Target, a DUF7668 domain-containing protein from Gammaproteobacteria: MLVIKDEENELPIPQVWRDVFCQIAKVLSKKDYLVNSTIPNVPSLSLDDSKYIEDNIESYGEELTELPAETWDSSIYLWMGSHWDVIIDLWTLGEGRSDLVLSAKVYETNNEYKFKIEMVYVP

Starting binder, a nanobody (VHH): EVQLVESGGGLVQAGGSLRLSCVASGIRLRFSLLAWYRQPPGNERDWVATINKGGADYADSVKGRFTVSRDNAKNTLYLQMNSLEPEDTATYYCWDMLRNIWGQGTLVTVSS

Modelled complex:
Amino acid sequence: MLVIKDEENELPIPQVWRDVFCQIAKVLSKKDYLVNSTIPNVPSLSLDDSKYIEDNIESYGEELTELPAETWDSSIYLWMGSHWDVIIDLWTLGEGRSDLVLSAKVYETNNEYKFKIEMVYVP
Amino acid sequence: EVQLVESGGGLVQAGGSLRLSCVASGIRLRFSLLAWYRQPPGNERDWVATINKGGADYADSVKGRFTVSRDNAKNTLYLQMNSLEPEDTATYYCWDMLRNIWGQGTLVTVSS
């Protein structure tokens, strides 16, 4: 599955990105809201952004889990002209697929991808 | 380029109603979270309402009088304002929280 620069079509998450998003979700499920682990090409969050994400997850009131294979049936990305916007459906112990999403931006520089965590929220 | 355009403002007598619209372009609402704010004359912008899948939230000053809704197919956020009071006089703005982008605003004037 190739990474596509298509401003008109929302597409399933390309295979090459999936492991990174699985690692991000795993870290969040362990309540590391700074994302302070060494995930390749994912910068740690600022204290302010981390606090906002923590507040949104904790106020939702369910415990996040790792991403199962079904995540890729519904999660999407879209080319925005300079980067991709990404929405990853998150999962919780009590619900399975939850109303929470991970919003991220993906940038391509020098044939590498960089993944900026933007927010966790209910859309 | 992302743009938010508010409309529906105007002059109305106290007790009246208006319906505001915020039409988004260059963005899809499923990739965003929009909110209503207002700026009374000579004052700072104040949060009014937000809506998501879990429901709507309102500032205390507008609860029971204002209703926020959205139509994702039309990329539009709405604000139904009932029982308007002179204190509701403000420029009303639509805000994209994820991108920190504001509309140009629509003026609502409520006369006593």

Residues are numbered sequentially along each chain, not by an antibody scheme. Every structure and binding outcome here was predicted from modeled complexes, and none was measured.

The site combined an acidic loop, the faces of several strands and the end of the target chain. In the binder's CDR1, R28 and R30 formed salt bridges with target E10, and R28 also touched target L78 and hydrogen-bonded to the backbone of E8. Binder F31 lay against target E10, I76, L78, D85 and I87, and binder L33 against target Y121.

In CDR2, N52 rested on target V122, while the backbone of K53 and the framework residue R70 hydrogen-bonded to the backbone of target P123. In CDR3, L98 covered target E118, M119 and Y121, and R99 paired with target D85 but sat near the like charge of target K105. Each design added mutations to the baseline, meaning the best binder so far, and was compared with it.

Predicted binding after S32G/L33F/N52G fell sharply. No reliable complex emerged, so only the old contacts offered clues. Binder L33 had leaned on target Y121, S32 had grazed it, and N52 had touched target V122. A bulkier ring at 33 may have fitted poorly, and the glycines may have loosened the loops.

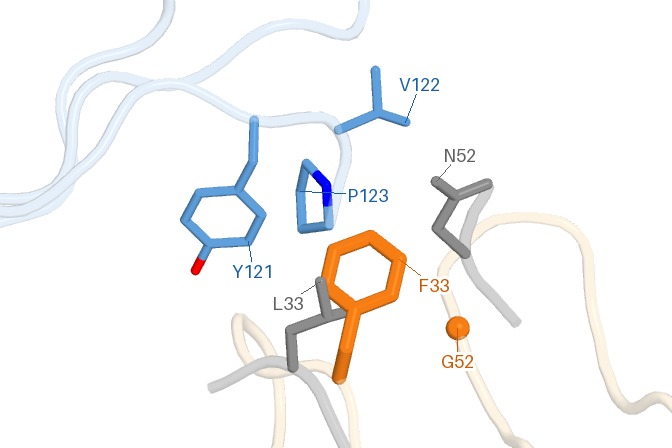
L33F and N52G near target Y121, V122 and P123, with old side chains in gray, new ones in orange and target residues in blue. Each close-up shows one of several predicted models, with close polar atoms joined by dashes; the text follows the consensus of the predictions, so the two can differ.

R30E/L33Q was predicted to weaken binding greatly, and the binder found no dependable placement. Glutamate at 30 replaced a salt-bridge partner of target E10 with a like charge, while glutamine put a polar amide where leucine had met the ring of target Y121. Either could have been responsible.

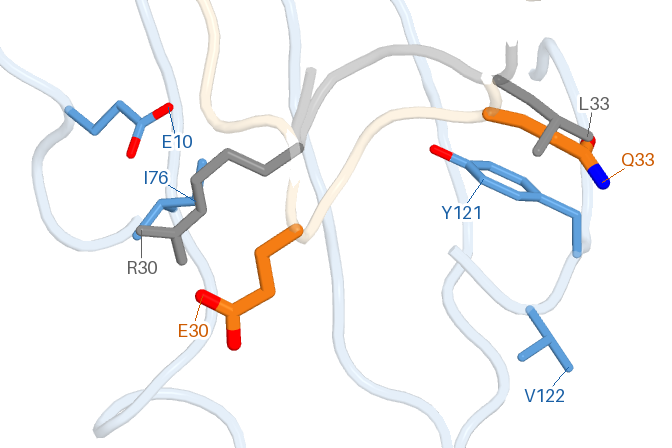
R30E and L33Q with target E10, I76, Y121 and V122.

Relative to the baseline, R28E/R99T made a much poorer binder in the prediction. The complex could not be modeled with confidence. Both arginines had formed salt bridges, R28 with target E10 and R99 with target D85, and the glutamate probably added repulsion from the acidic loop to their loss.

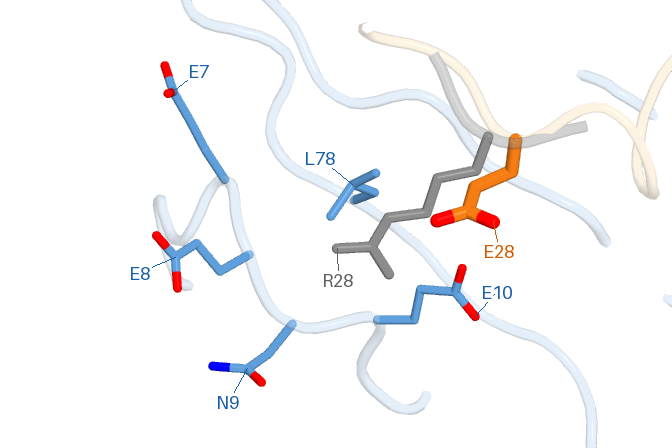
R28E, laid onto the baseline's pose, beside target E7, E8, N9, E10 and L78.

In predicted binding, F31Y/S32T was a step backward. The tyrosine hydrogen-bonded to target E10 but no longer lay against I76, and the backbone of binder T32 bonded to target Y121. Binder R30 lost its packing on target E10, while N52 gained a bond to the target V122 backbone and K53 a salt bridge with target D99. With so much gained, the contacts did not readily explain the decline.

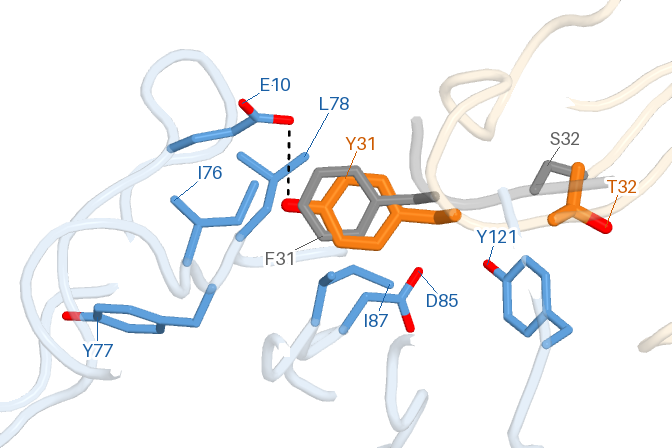
F31Y and S32T among target E10, I76, L78, D85, I87 and Y121.

With R28G/R30G/L98F, the binder's engagement was expected to be severely impaired. No trustworthy pose was found. The glycines removed CDR1's salt bridges to target E10 and probably made the loop floppier, while phenylalanine may have been too large for the leucine's place on target E118, M119 and Y121.

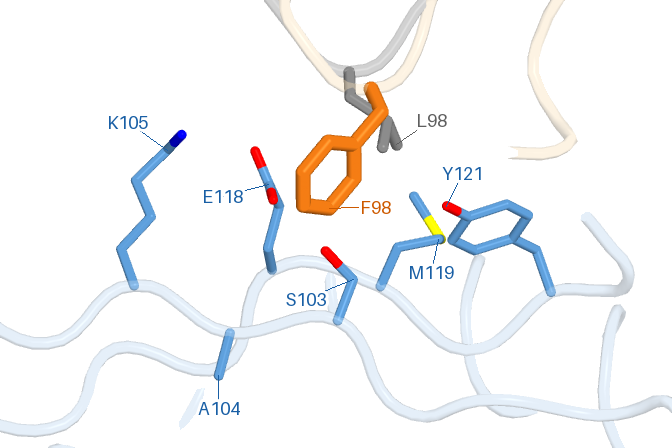
L98F, laid onto the baseline's pose, near target K105, E118, M119 and Y121.

Predicted binding after R30K/G54R improved, and this design became the baseline. Lysine kept the salt bridge to target E10. Where binder G54 had only brushed target V122, arginine now lay along target Y60 and D99, hydrogen-bonded to Y60 and formed salt bridges with E95 and D99. Binder K53 also paired with target D99. A long, positive side chain reaching this acidic patch was the likelier source of the gain, although the mutations were not tested apart.

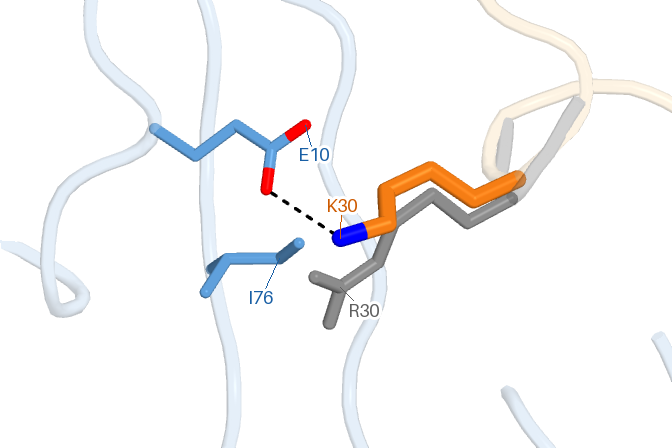
R30K beside target E10 and I76.

F31Y/M97E/R99H strengthened binding in the model, and all three mutations were carried forward. Binder Y31 hydrogen-bonded to target E10 and, through its backbone, to Y121, keeping its ring against I76 and I87. Binder M97 had lacked a steady partner, whereas E97 hydrogen-bonded to target Y52. Histidine at 99 gave up the salt bridge with target D85 but replaced a like-charge encounter with a hydrogen bond to target K105.

Nearby, binder K30 slipped off target E10, and R28 gained packing there while losing a bond to the target E7 backbone. Since F31Y had also appeared in a losing design, the CDR3 mutations may have mattered more, or the tyrosine's value depended on its neighbors.

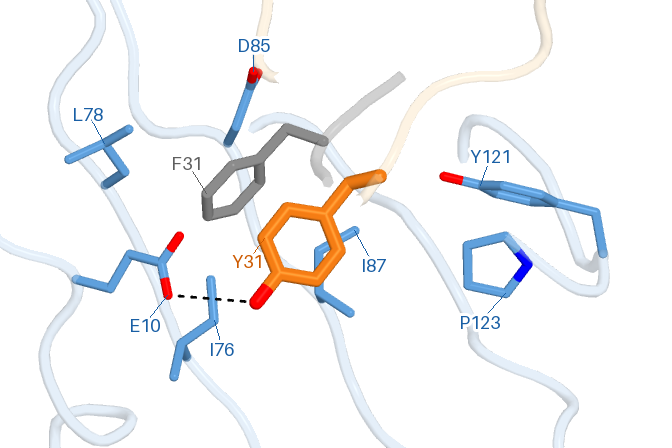
F31Y with target E10, I76, L78, D85, I87, Y121 and P123.

Against this baseline, K30F/Y31H/L33I made a far poorer predicted binder. Binder F30 only skimmed the target, and I33 still met target Y121. The smaller H31 kept the tyrosine's hydrogen bonds but not its packing on target E10. Binder R28 let go of target E8 and L78, and L98 of target E118, though H99 gained a bond to target D85. The pattern suggested a looser fit across both loops.

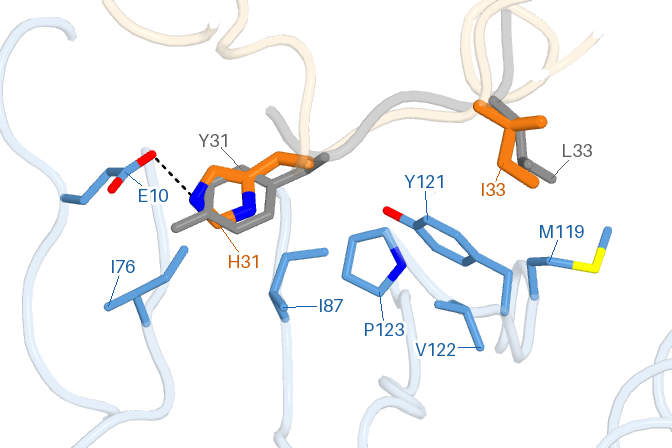
Y31H and L33I near target E10, I76, I87 and Y121.

In modeled binding, R28K/E97M was a setback. Lysine kept the salt bridge with target E10 but lost arginine's contacts with target E8 and L78. Methionine touched target Y52 and M119 but could not replace glutamate's hydrogen bond to the Y52 hydroxyl. Binder H99 switched from target K105 to D85, and L98 left target E118, hinting that E97 had helped position CDR3.

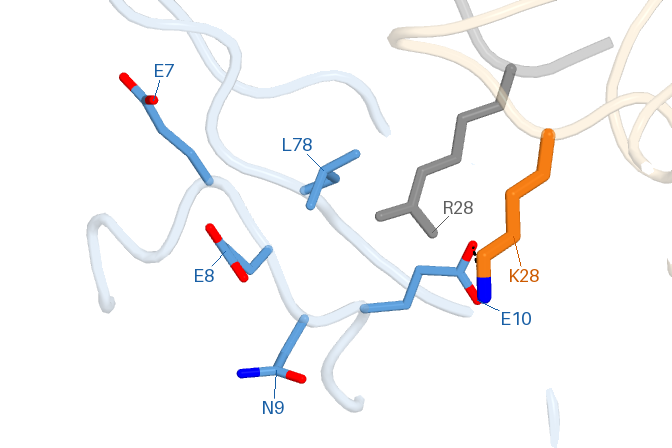
R28K beside target E7, E8, N9, E10 and L78.

With K30R/S32A, engagement was expected to stay about the same, so the baseline was kept. Arginine restored a salt bridge to target E10, and alanine grazed target Y121 and P123 just as serine had. A salt bridge at the edge of an interface competes with water, which may be why this one brought no clear benefit.

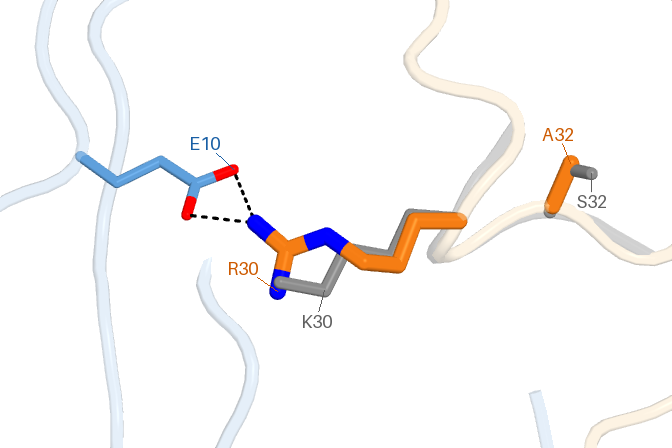
K30R and S32A with target E10.

Predicted binding after R28V/L29V rose, making this the new baseline. Binder V28 gave up all of arginine's contacts and only brushed target L78 and M80, while position 29 had no steady partner before or after. The gains lay elsewhere, as binder R54 settled against target V122 and H99 hydrogen-bonded to target E118. The valines may have let the binder seat better, and the R28 salt bridge was evidently dispensable in this setting.

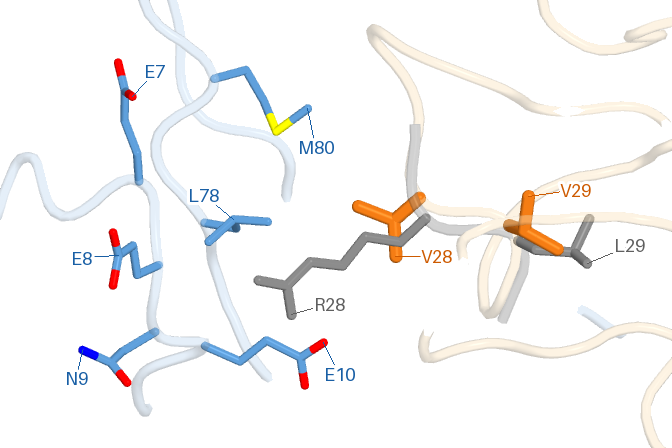
R28V and L29V near target E10, L78 and M80.

K53G/L98I was computed to weaken binding. Glycine kept the backbone bond to target P123 but lost lysine's salt bridge with target D99 and its packing on D99, V122 and P123. Isoleucine, which branches closer to the backbone than leucine, no longer reached target M119. Binder R54 also lost its salt bridge with target E95, and small gains by binder N52 and H99 apparently did not compensate.

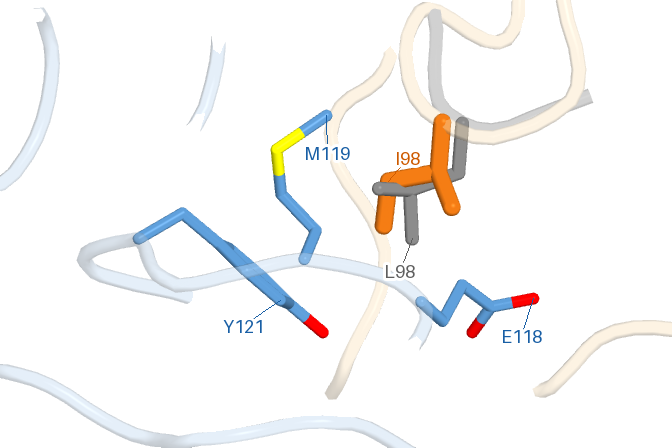
L98I against target E118, M119 and Y121.

Compared with the baseline, K53Y/H99R gave a much poorer predicted binder, with no credible pose. Tyrosine could not supply lysine's charge to target D99. Arginine at 99, though tolerated in the starting binder, displaced a histidine that bonded to target K105 and E118, and may have brought back repulsion from K105.

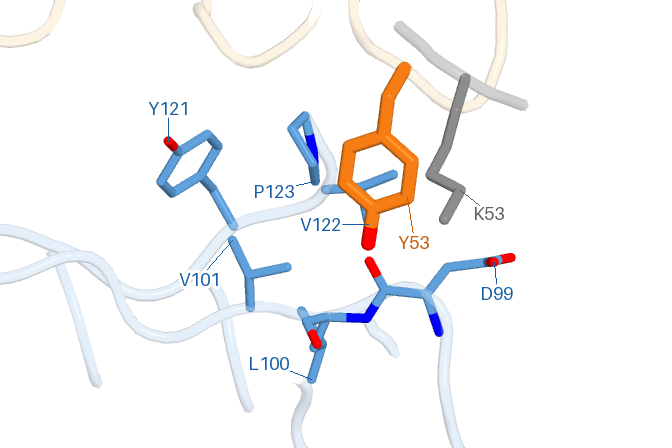
K53Y, laid onto the baseline's pose, near target D99, Y121, V122 and P123.

In predicted binding, L33V/R54A was a large step backward. Valine still touched target Y121, but alanine was too short and uncharged to keep arginine's hold on target Y60, E95 and D99. Binder K53 lost its salt bridge to target D99 as well. The contacts pointed to position 54 as the main cost, though the valine may have contributed.

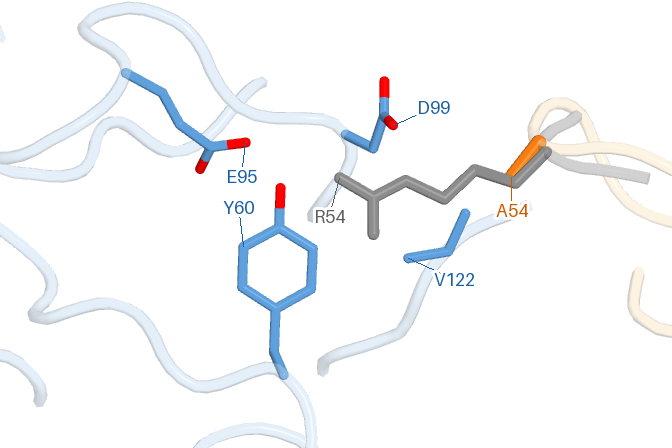
R54A with target Y60, E95, D99 and V122.

With Y31S/L33M/L98F, engagement was expected to suffer badly, and the model gave no convincing complex. Serine removed the ring that had covered target I76 and I87, while both leucines that had flanked target Y121 changed shape. Much of the hydrophobic contact was disturbed at once, so no single mutation could be blamed.

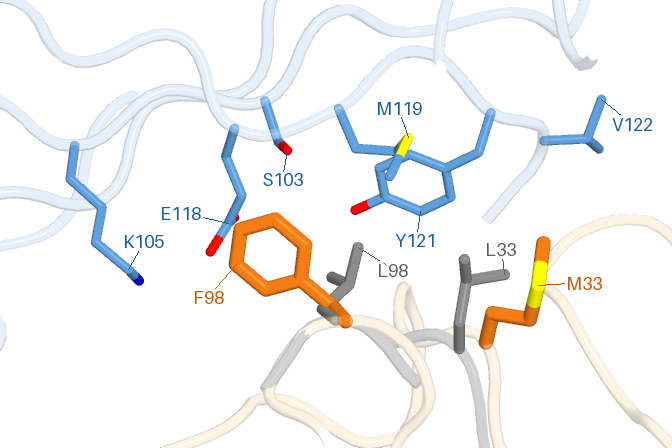
L98F and L33M, laid onto the baseline's pose, near target K105, E118, M119, Y121 and V122.

Predicted binding after Y31F/R54F dropped steeply, and the binder's position was left uncertain. Phenylalanine at 31 lacked a hydroxyl for target E10, but it had served in earlier baselines. Phenylalanine at 54 seemed the greater problem, offering an uncharged ring to target E95 and D99.

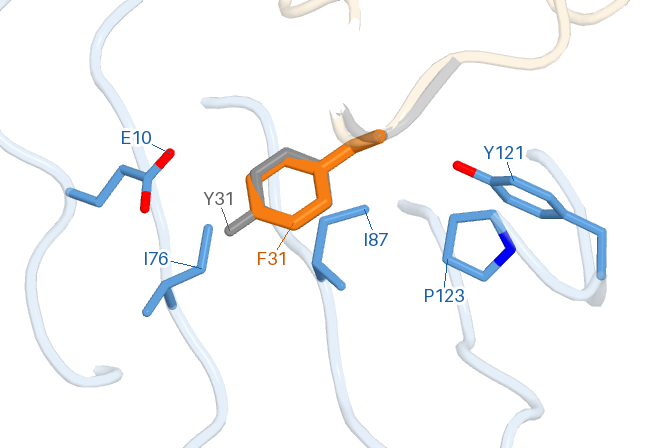
Y31F with target E10, I76, I87, Y121 and P123.

Y31M/K53N was predicted to weaken binding markedly. Again no pose could be trusted. Methionine offered neither a flat ring for target I76 and I87 nor a hydroxyl for E10, and the short, neutral asparagine could not form lysine's salt bridge with target D99.

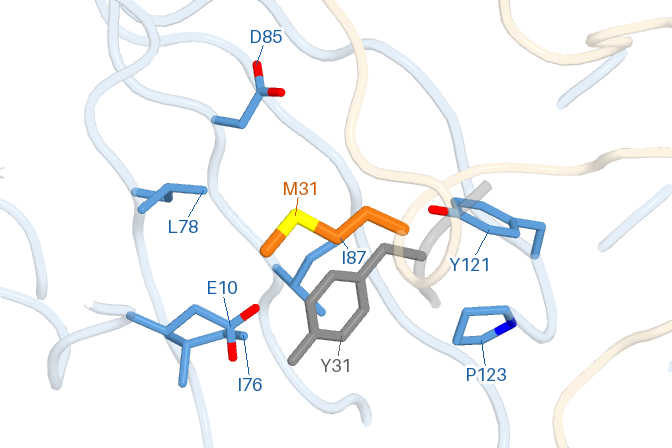
Y31M among target E10, I76, L78, D85, I87 and Y121.

Relative to the baseline, V28I/Y31P/K53P made a far poorer binder in the model, with no reliable placement. Position 28 had been peripheral, so the prolines were the likelier cause. Proline lacks a backbone NH and restricts loop shape, and it replaced residues whose backbones had bonded to target Y121 and P123.

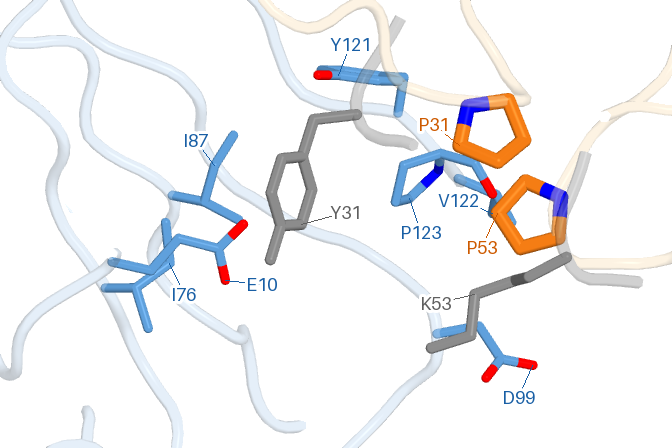
Y31P and K53P, laid onto the baseline's pose, near target E10, I76, I87, D99, Y121 and P123.

In computed binding, Y31F/R54G was a major step backward. Both mutations restored starting residues. Binder F31 kept its packing and its backbone bond to target Y121, losing the hydrogen bond to E10, while G54 made no steady contact. Binder K30 regained a salt bridge with target E10, apparently too little to offset leaving the acidic patch around target D99.

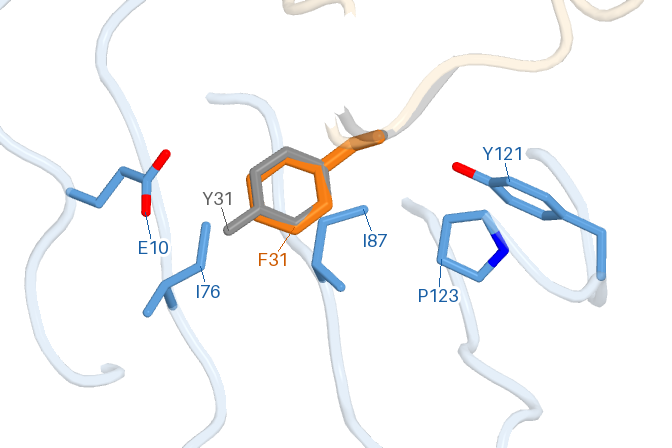
Y31F beside target E10, I76, I87, Y121 and P123.

The best design overall carried R28V/L29V/R30K/F31Y/G54R/M97E/R99H. It had a confidently modeled interface and was predicted to bind far better than the starting nanobody.

Final binder: EVQLVESGGGLVQAGGSLRLSCVASGIVVKYSLLAWYRQPPGNERDWVATINKRGADYADSVKGRFTVSRDNAKNTLYLQMNSLEPEDTATYYCWDELHNIWGQGTLVTVSS

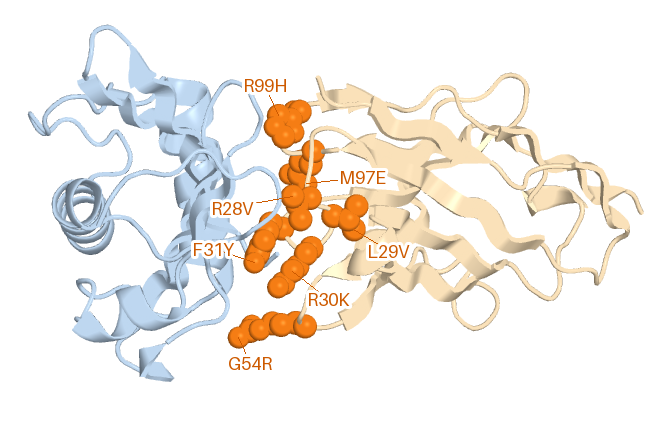
The whole final complex, with the target in pale blue, the binder in pale orange and side chains that differ from the start as orange spheres.

The predictions favored long, positive side chains in CDR2: arginine at binder position 54 for target Y60, E95 and D99, and lysine at 53 for D99 and the end of the chain, where binder N52 and R70 also held on. They favored an aromatic ring at 31 over target I76 and I87, with tyrosine adding a bond to E10, and leucines at 33 and 98 around target Y121. In CDR3, they favored glutamate at 97 for target Y52 and histidine at 99 between target K105 and E118. Positions 28 to 30 did not need salt bridges to target E10 once the rest was in place.

The predictions disfavored removing the charge at 53 or 54, placing acids at 28 or 30 beside the target's acidic loop, reshaping either leucine, and putting small residues or proline at 31. Because every design combined mutations, these preferences are inferences from the series as a whole.